Engineer: The target is a Hedgehog/Intein (Hint) domain-containing protein from Paracoccaceae: MFMQDVTRFAATPVTAAATLGQGLIDGTLIETAAGWRPVQSLRVGDSLQTLDGGLRRVVALNRREVLPGEPVVHLSGGHFDACSDVMLMPGQSVLLDTVGLMAAPYARIAAAALTGCIGARTASAPRRVEVVTPIFAEEEVVWAQSGLLLLCPGLRGGDTAFPELHARAAALFLAERSRRFA

The starting nanobody, numbered sequentially along its chain, is: EVQLVESGGGLVQPGGSLRLSCAASGRTDSLDLMAWFRQAPGQEREFVAGIHVYNGNTLYADSVRGRFTNSRDNSKNTLYLQMNSLRAEDTAVYYCAAREKPTRYYIDWGIAVYYWGQGTLVTVSS

Predicted starting complex, target first:
């Protein structure tokens, strides 16, 4: 009788970036039902525009502070569909369009992995900043700084509709994405 | 179900301009991306330009950035590709493509569904 290890079919383990290094830095503009608002102004019950679900209501918010000098990722406006400069926690997942490259329409990549690309660099938090994590009933993707797609957790934990790329796989995808579709 | 019909291809000299059109019909309210691909003889089909339906944000291949402009007329469900400063290496059959919105339903989650047009030939030659 063959016996397969059932853990081989479990969901991919959450990246280290999904625990301590995620969240939306204050000043990040998020599209809500009431227009674009800084993330620190959000309250439980606010409705945010989402990639595949229209308006979804925030069911909880996690807030924490990050000290000056802590590593962040700086994205320059005009890159990754952001219309203006934005700072991301290194573990914050972004979604990138995979058109022509993968069967899935989007891939999830931690902000830290973007720093090999033009328009993304490692930086230090310039001051004490508030980091806000909007939490939804289910995992959602929200619009930031016009077209940047940011992953937000669900209350029940992170099932992922989109493939997550790490380290070397992310670097290969980003390099190929910049040259041509597959 | 979506149907795409391209037009506007032709013969043009290097440095010239052309404008391609793609008329979309059918269930176009289910789309999240409209895009142009191209295929030169002996080459694989490659992405050229795309526009996200929700917010109008554009994506460009590096080889065409600054020379091509992708745009969409929302009222007519028509995608345009304005091609300027054309070069011999831009010679290809250009295809319009449209992608369905992603869904978290288990039947079709995680796999993009594309619709394709028939293609329109662009030849850049002296």
């Amino acid at each position: 009788m063959f016996m397969q290890d059932v853990t081989r079919f479990a969901a991919t383990p959450v990246t280290a970036a999904a625990t301590l290094g995620q969240g939306l830095i204050d000043g990040t503009l998020i599209e809500t039902a009431a227009g674009w608002r800084p993330v620190q102004s959000l309250r439980v019950g606010d409705s945010l525009q989402t990639l595949d679900g229209g308006l979804r209501r925030v069911v909880a918010l996690n807030r924490r502070e990050v000290l000056p000098g802590e590593p962040v990722v700086h994205l320059s406006g005009g890159h990754f569909d952001a219309c203006s400069d934005v700072m991301l926690m290194p573990g914050q997942s972004v979604l990138l369009d995979t058109v022509g490259l993968m069967a899935a329409p989007y891939a999830r990549i931690a902000a830290a992995a973007l720093t090999g690309c033009i328009g993304a660099r490692t930086a230090s938090a310039p001051r004490r900043v508030e980091v806000v994590t909007p939490i939804f009933a289910e995992e959602e993707v929200v619009w930031a700084q016009s077209g940047l797609l940011l992953l937000c957790p669900g209350l029940r934990g992170g099932d992922t509709a989109f493939p997550e790329l790490h380290a070397r796989a992310a670097a290969l995808f980003l390099a190929e994405r910049s040259r041509r579709f597959a | 179900e979506v149907q795409l019909v391209e037009s506007g291809g032709g013969l043009v000299q290097p440095g010239g301009s052309l404008r391609l059109s793609c008329a979309a019909s059918g269930r176009t309210d289910s789309l999240d991306l409209m895009a142009w691909f191209r295929q030169a003889p002996g080459q694989e089909r490659e992405f050229v330009a795309g526009i996200h339906v929700y917010n109008g944000n554009t994506l460009y291949a590096d080889s065409v950035r600054g020379r091509f402009t992708n745009s969409r007329d929302n009222s007519k469900n028509t995608l345009y590709l304005q091609m300027n400063s054309l070069r011999a290496e831009d010679t290809a059959v250009y295809y319009c493509a449209a992608r369905e919105k992603p869904t978290r339903y288990y039947i079709d989650w995680g796999i993009a569904v594309y619709y394709w047009g028939q293609g329109t030939l662009v030849t850049v030659s002296s």

Analyst: All structures and outcomes here are a model's predictions, plausible but untested by experiment.

Engineer: What happens with L33Y in CDR1 and R99Q in CDR3?

Analyst: Predicted binding is greatly reduced, and no reliable pose emerges. The binder's R99 forms a salt bridge with target D97, rests against P105 and hydrogen-bonds to Y106, while its L33 only grazes the target. Losing the charge may matter, though the bulkier tyrosine could also contribute.

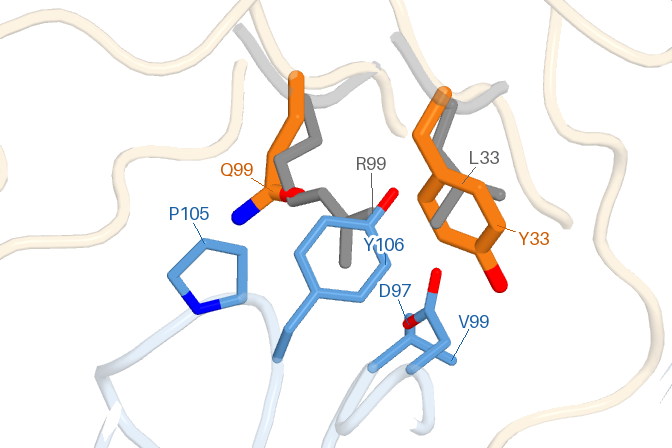
R99Q and L33Y are overlaid on the earlier pose near target D97, V99, P105 and Y106, with old side chains gray, new ones orange and target residues blue. In every panel, a dashed line is a polar contact in that particular model; the description keeps to bonds found in a majority of the models.

Engineer: Back on the starting design, what about D32P with P102V?

Analyst: That is a large predicted loss, with no dependable placement. Binder D32 in CDR1 hydrogen-bonds to target Y106, which proline's side chain cannot do. Binder P102 in CDR3 nestles against target L51, Y106 and F162, and valine lacks its loop-stiffening ring.

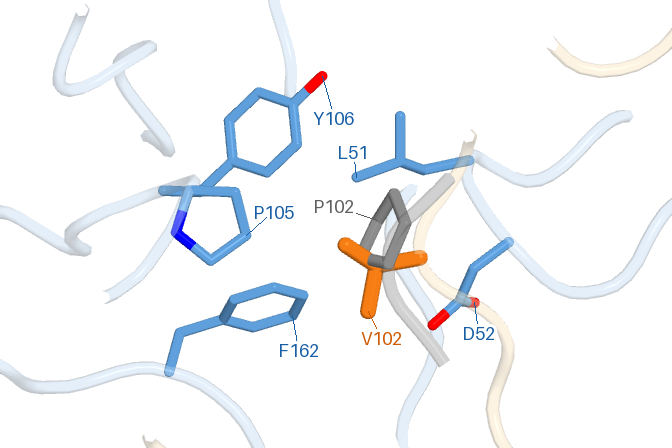
P102V is shown beside target L51, Y106 and F162.

Engineer: And P102R with Y114H, both in CDR3?

Analyst: Computed binding drops steeply, leaving the pose uncertain. Binder Y114 just brushes target V99 and G100, so suspicion falls more on exchanging a compact proline for a long, charged residue in a hydrophobic patch.

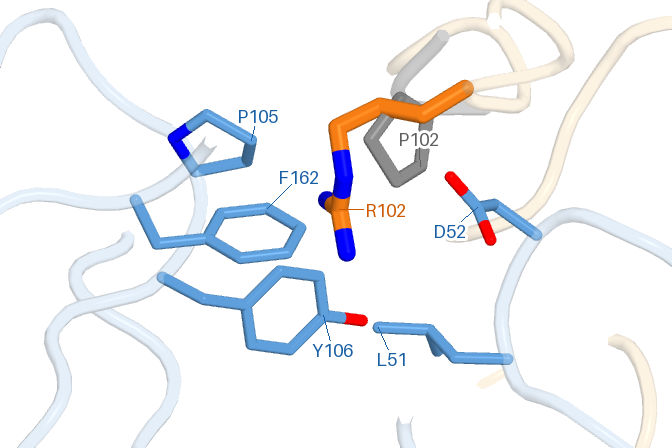
P102R is overlaid on the earlier pose near target L51, Y106 and F162.

Engineer: How does H52Y in CDR2 fare with G110W in CDR3?

Analyst: It underperforms badly in silico, and the model cannot settle on a complex. Binder H52 lies against target D97 and hydrogen-bonds to it, while binder G110 skims target A103, A104, P105 and A161. Either larger ring might crowd the interface.

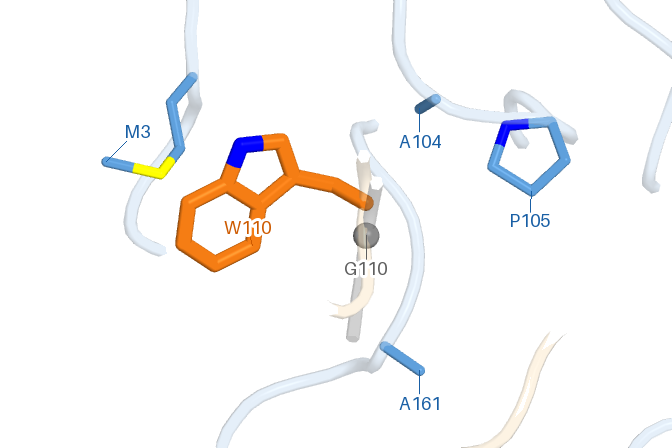
G110W is shown near target A104, P105 and A161.

Engineer: What about T58V in CDR2 with R99S?

Analyst: Predicted affinity is far lower, without a trustworthy pose. Binder T58 has no persistent contact to lose, so the likelier cause is serine, too short and uncharged to replace the bridge to target D97. The baseline is still the starting design.

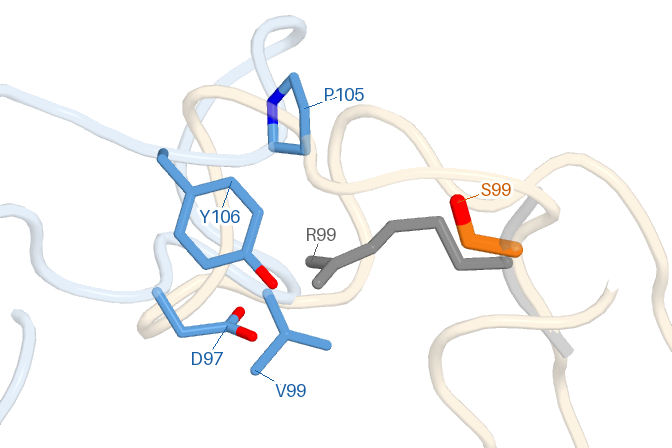
R99S is overlaid on the earlier pose near target D97, P105 and Y106.

Engineer: Take Y54R in CDR2 with I107S in CDR3.

Analyst: Predicted binding is improved, and both changes enter the baseline. Binder Y54 hydrogen-bonds to target E31 and leans on it and W143. Arginine keeps the W143 contact and makes a salt bridge with E31, suiting a spot where an acid and an aromatic ring meet. Binder position 107 has no lasting contact either way, but its W109 now meets target D52, so the serine may help indirectly.

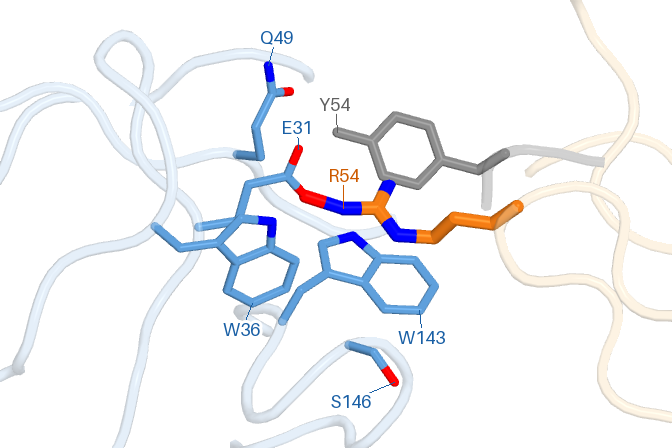
Y54R is shown with target E31 and W143.

Engineer: On that baseline, what do R54L and R99Q do?

Analyst: Computed binding goes down sharply, and no convincing pose remains. Neither leucine nor glutamine can form a salt bridge, so the charge pairings with target E31 and D97 are removed together.

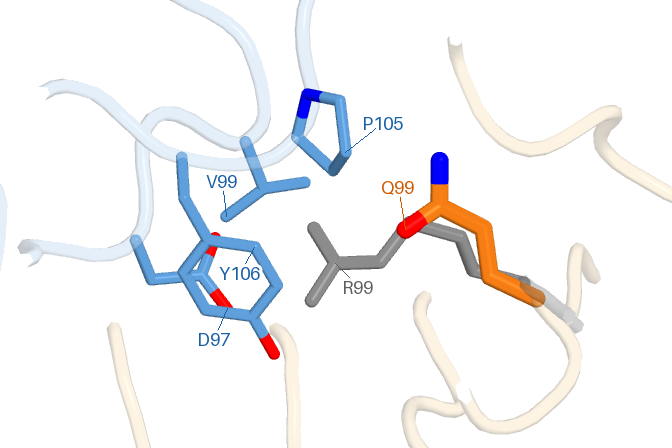
R99Q is overlaid on the earlier pose near target D97, P105 and Y106.

Engineer: What about D32M with T58Y?

Analyst: The predicted loss is large, although this variant does have a pose. Binder M32 touches target W143 instead of hydrogen-bonding to Y106, and binder Y58 gains a backbone hydrogen bond with target A182. Meanwhile, the binder's L33 and F37 leave target V99, and its A61 loses a backbone bond to target R180. The binder seems to shift, giving up more than it gains.

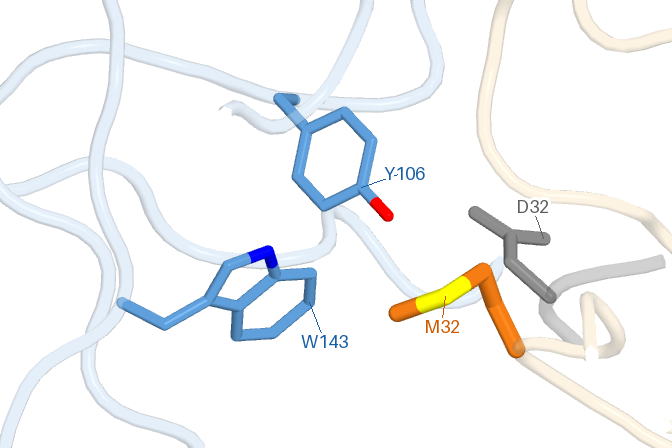
D32M is shown with target Y106 and W143.

Engineer: And D32N with R104N in CDR3?

Analyst: Predicted affinity falls a long way, with no reliable placement. Binder R104 makes salt bridges with target D52, E138 and E140 and hydrogen-bonds to the E139 backbone, despite the like charge of target R56 nearby. Asparagine lacks the reach and charge for that acidic cluster. At binder position 32 it could still hydrogen-bond, but its effect there is not isolated.

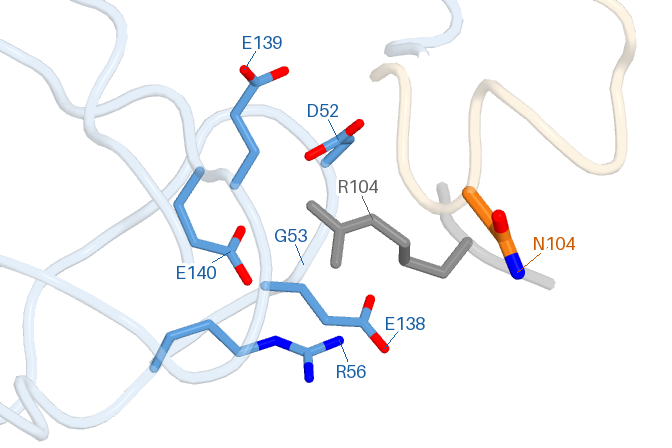
R104N is overlaid on the earlier pose near target D52, R56, E138, E139 and E140.

Engineer: How about P102N with R104A?

Analyst: The pair heavily underperforms in silico, and its pose is unresolved. Binder P102 now sits against target L51, D52, Y106 and F162, a mostly hydrophobic surface that probably suits asparagine poorly. Alanine offers the neighboring acids no partner.

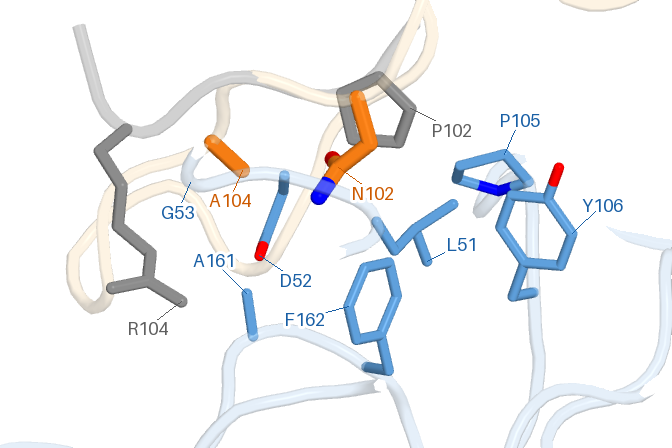
R104A and P102N are overlaid on the earlier pose near target L51, D52, Y106 and F162.

Engineer: What do R99K and I111L do in CDR3?

Analyst: Predicted binding is much reduced, with no credible complex. Lysine keeps the charge, so arginine's flat, hydrogen-bonding tip may be what fits target D97, P105 and Y106. Binder I111 only grazes target A103 through P105, though an effect on loop shape remains possible.

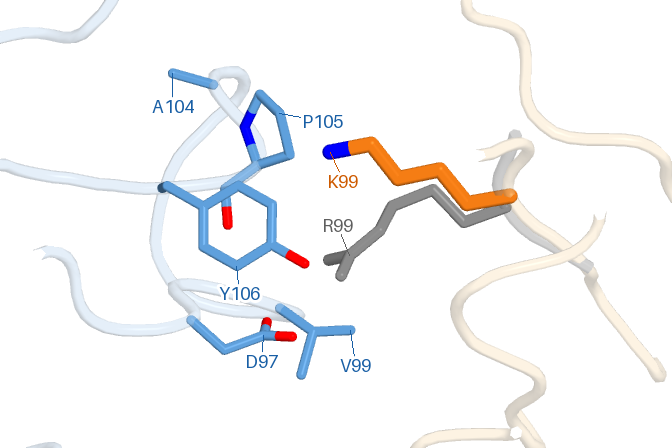
R99K is overlaid on the earlier pose near target D97, P105 and Y106.

Engineer: And L59Y in CDR2 with A112I in CDR3?

Analyst: Computed binding falls heavily, and the placement is uncertain. Binder L59 rests on target F181. Binder A112 touches target P105 and shares a backbone hydrogen bond with A103, a close approach that may leave little room for isoleucine. Tyrosine's bulk could be a problem too.

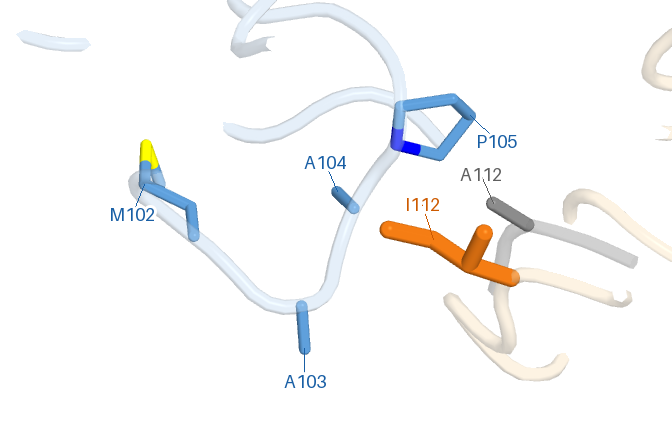
A112I is shown near target A103 and P105.

Engineer: What about D32S with R104S?

Analyst: This is a major predicted loss, without a dependable pose. Serine may be too short to reach target Y106 from binder position 32, and at 104 it cannot bridge the target's acids. The baseline still carries only Y54R and I107S.

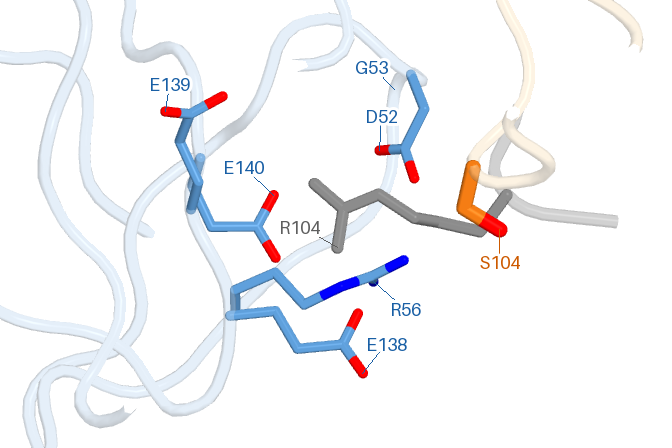
R104S is shown near target D52, E138 and E140.

Engineer: How do H52K and L59I fare in CDR2?

Analyst: They outperform the baseline in silico, and both are kept. Where histidine hydrogen-bonds to target D97, lysine stays against it and forms salt bridges with D97 and D81. Isoleucine extends leucine's contact with target F181 to V99 and R180, and binder N55 gains a hydrogen bond to target D81. These gains apparently outweigh lost framework contacts: binder F37 with target V99, F47 with F181, and A61 with R180. Neither change can take sole credit.

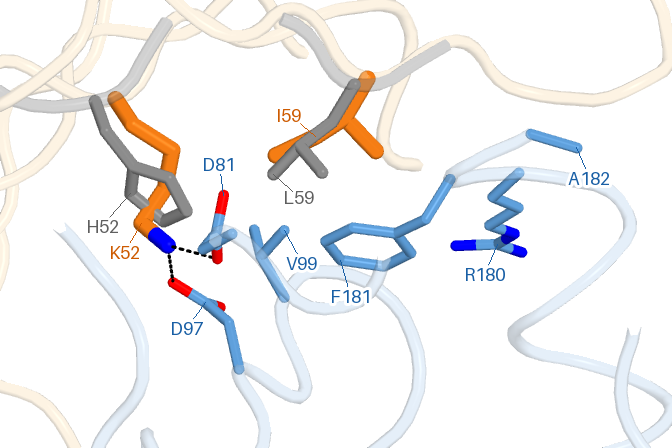
H52K and L59I are shown with target D81, D97, V99, R180 and F181.

Engineer: From there, what about R54S with G110N?

Analyst: Predicted affinity is lower, so neither is kept. Binder R54 bridges to target E31, lies on W143 and hydrogen-bonds to the S146 backbone, whereas serine holds no stable contact. Binder N110 goes beyond glycine's light touch, contacting target A161 and hydrogen-bonding to its backbone, but binder D62 loses its packing against target R179. Giving up the arginine plausibly costs more than the asparagine adds.

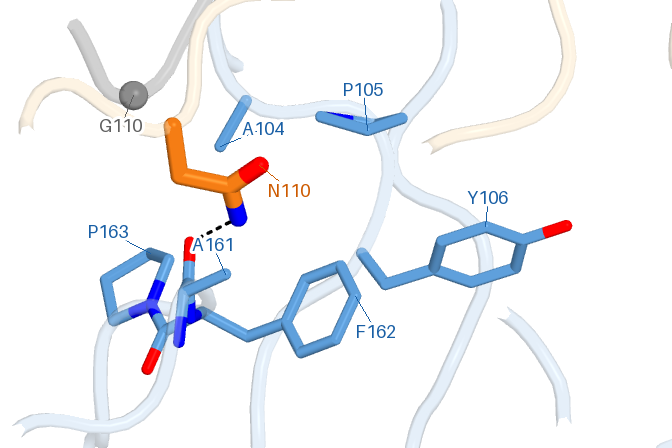
G110N is shown near target A104, P105 and A161.

Engineer: Which design is best overall?

Analyst: The one with H52K, Y54R, L59I and I107S, a large predicted gain over the start, with a confidently modelled interface: EVQLVESGGGLVQPGGSLRLSCAASGRTDSLDLMAWFRQAPGQEREFVAGIKVRNGNTIYADSVRGRFTNSRDNSKNTLYLQMNSLRAEDTAVYYCAAREKPTRYYSDWGIAVYYWGQGTLVTVSS

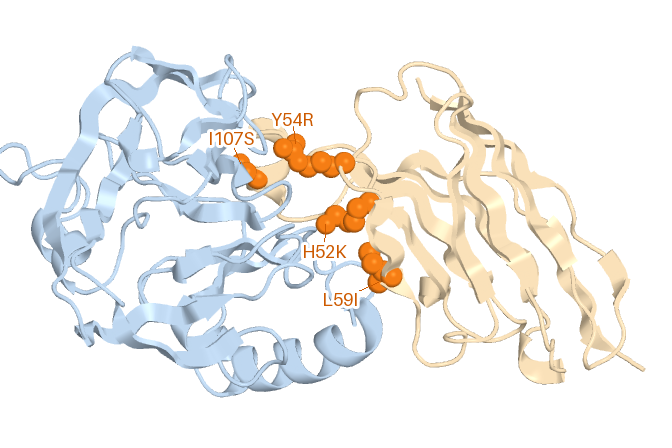
The final complex shows the target in pale blue, the binder in pale orange and the changed side chains as orange spheres.

Engineer: What does this target want from a binder?

Analyst: The predictions favor long, positive side chains facing its acids: binder K52 at target D81 and D97, R54 at E31 and W143, R99 at D97, and R104 at D52, E138 and E140. Compact nonpolar residues supply the packing, with binder P102 at target L51, Y106 and F162, A112 at P105, and I59 at V99 and F181. Binder D32 hydrogen-bonds to target Y106, N55 and N57 do so to D81, and framework D62 pairs with R179.

They disfavor replacing binder D32, P102 or those arginines, even with lysine at 99, and adding aromatic bulk at 52, 59 or 110 or a larger residue at 112. Since the changes all come in pairs, each single-position preference remains an inference.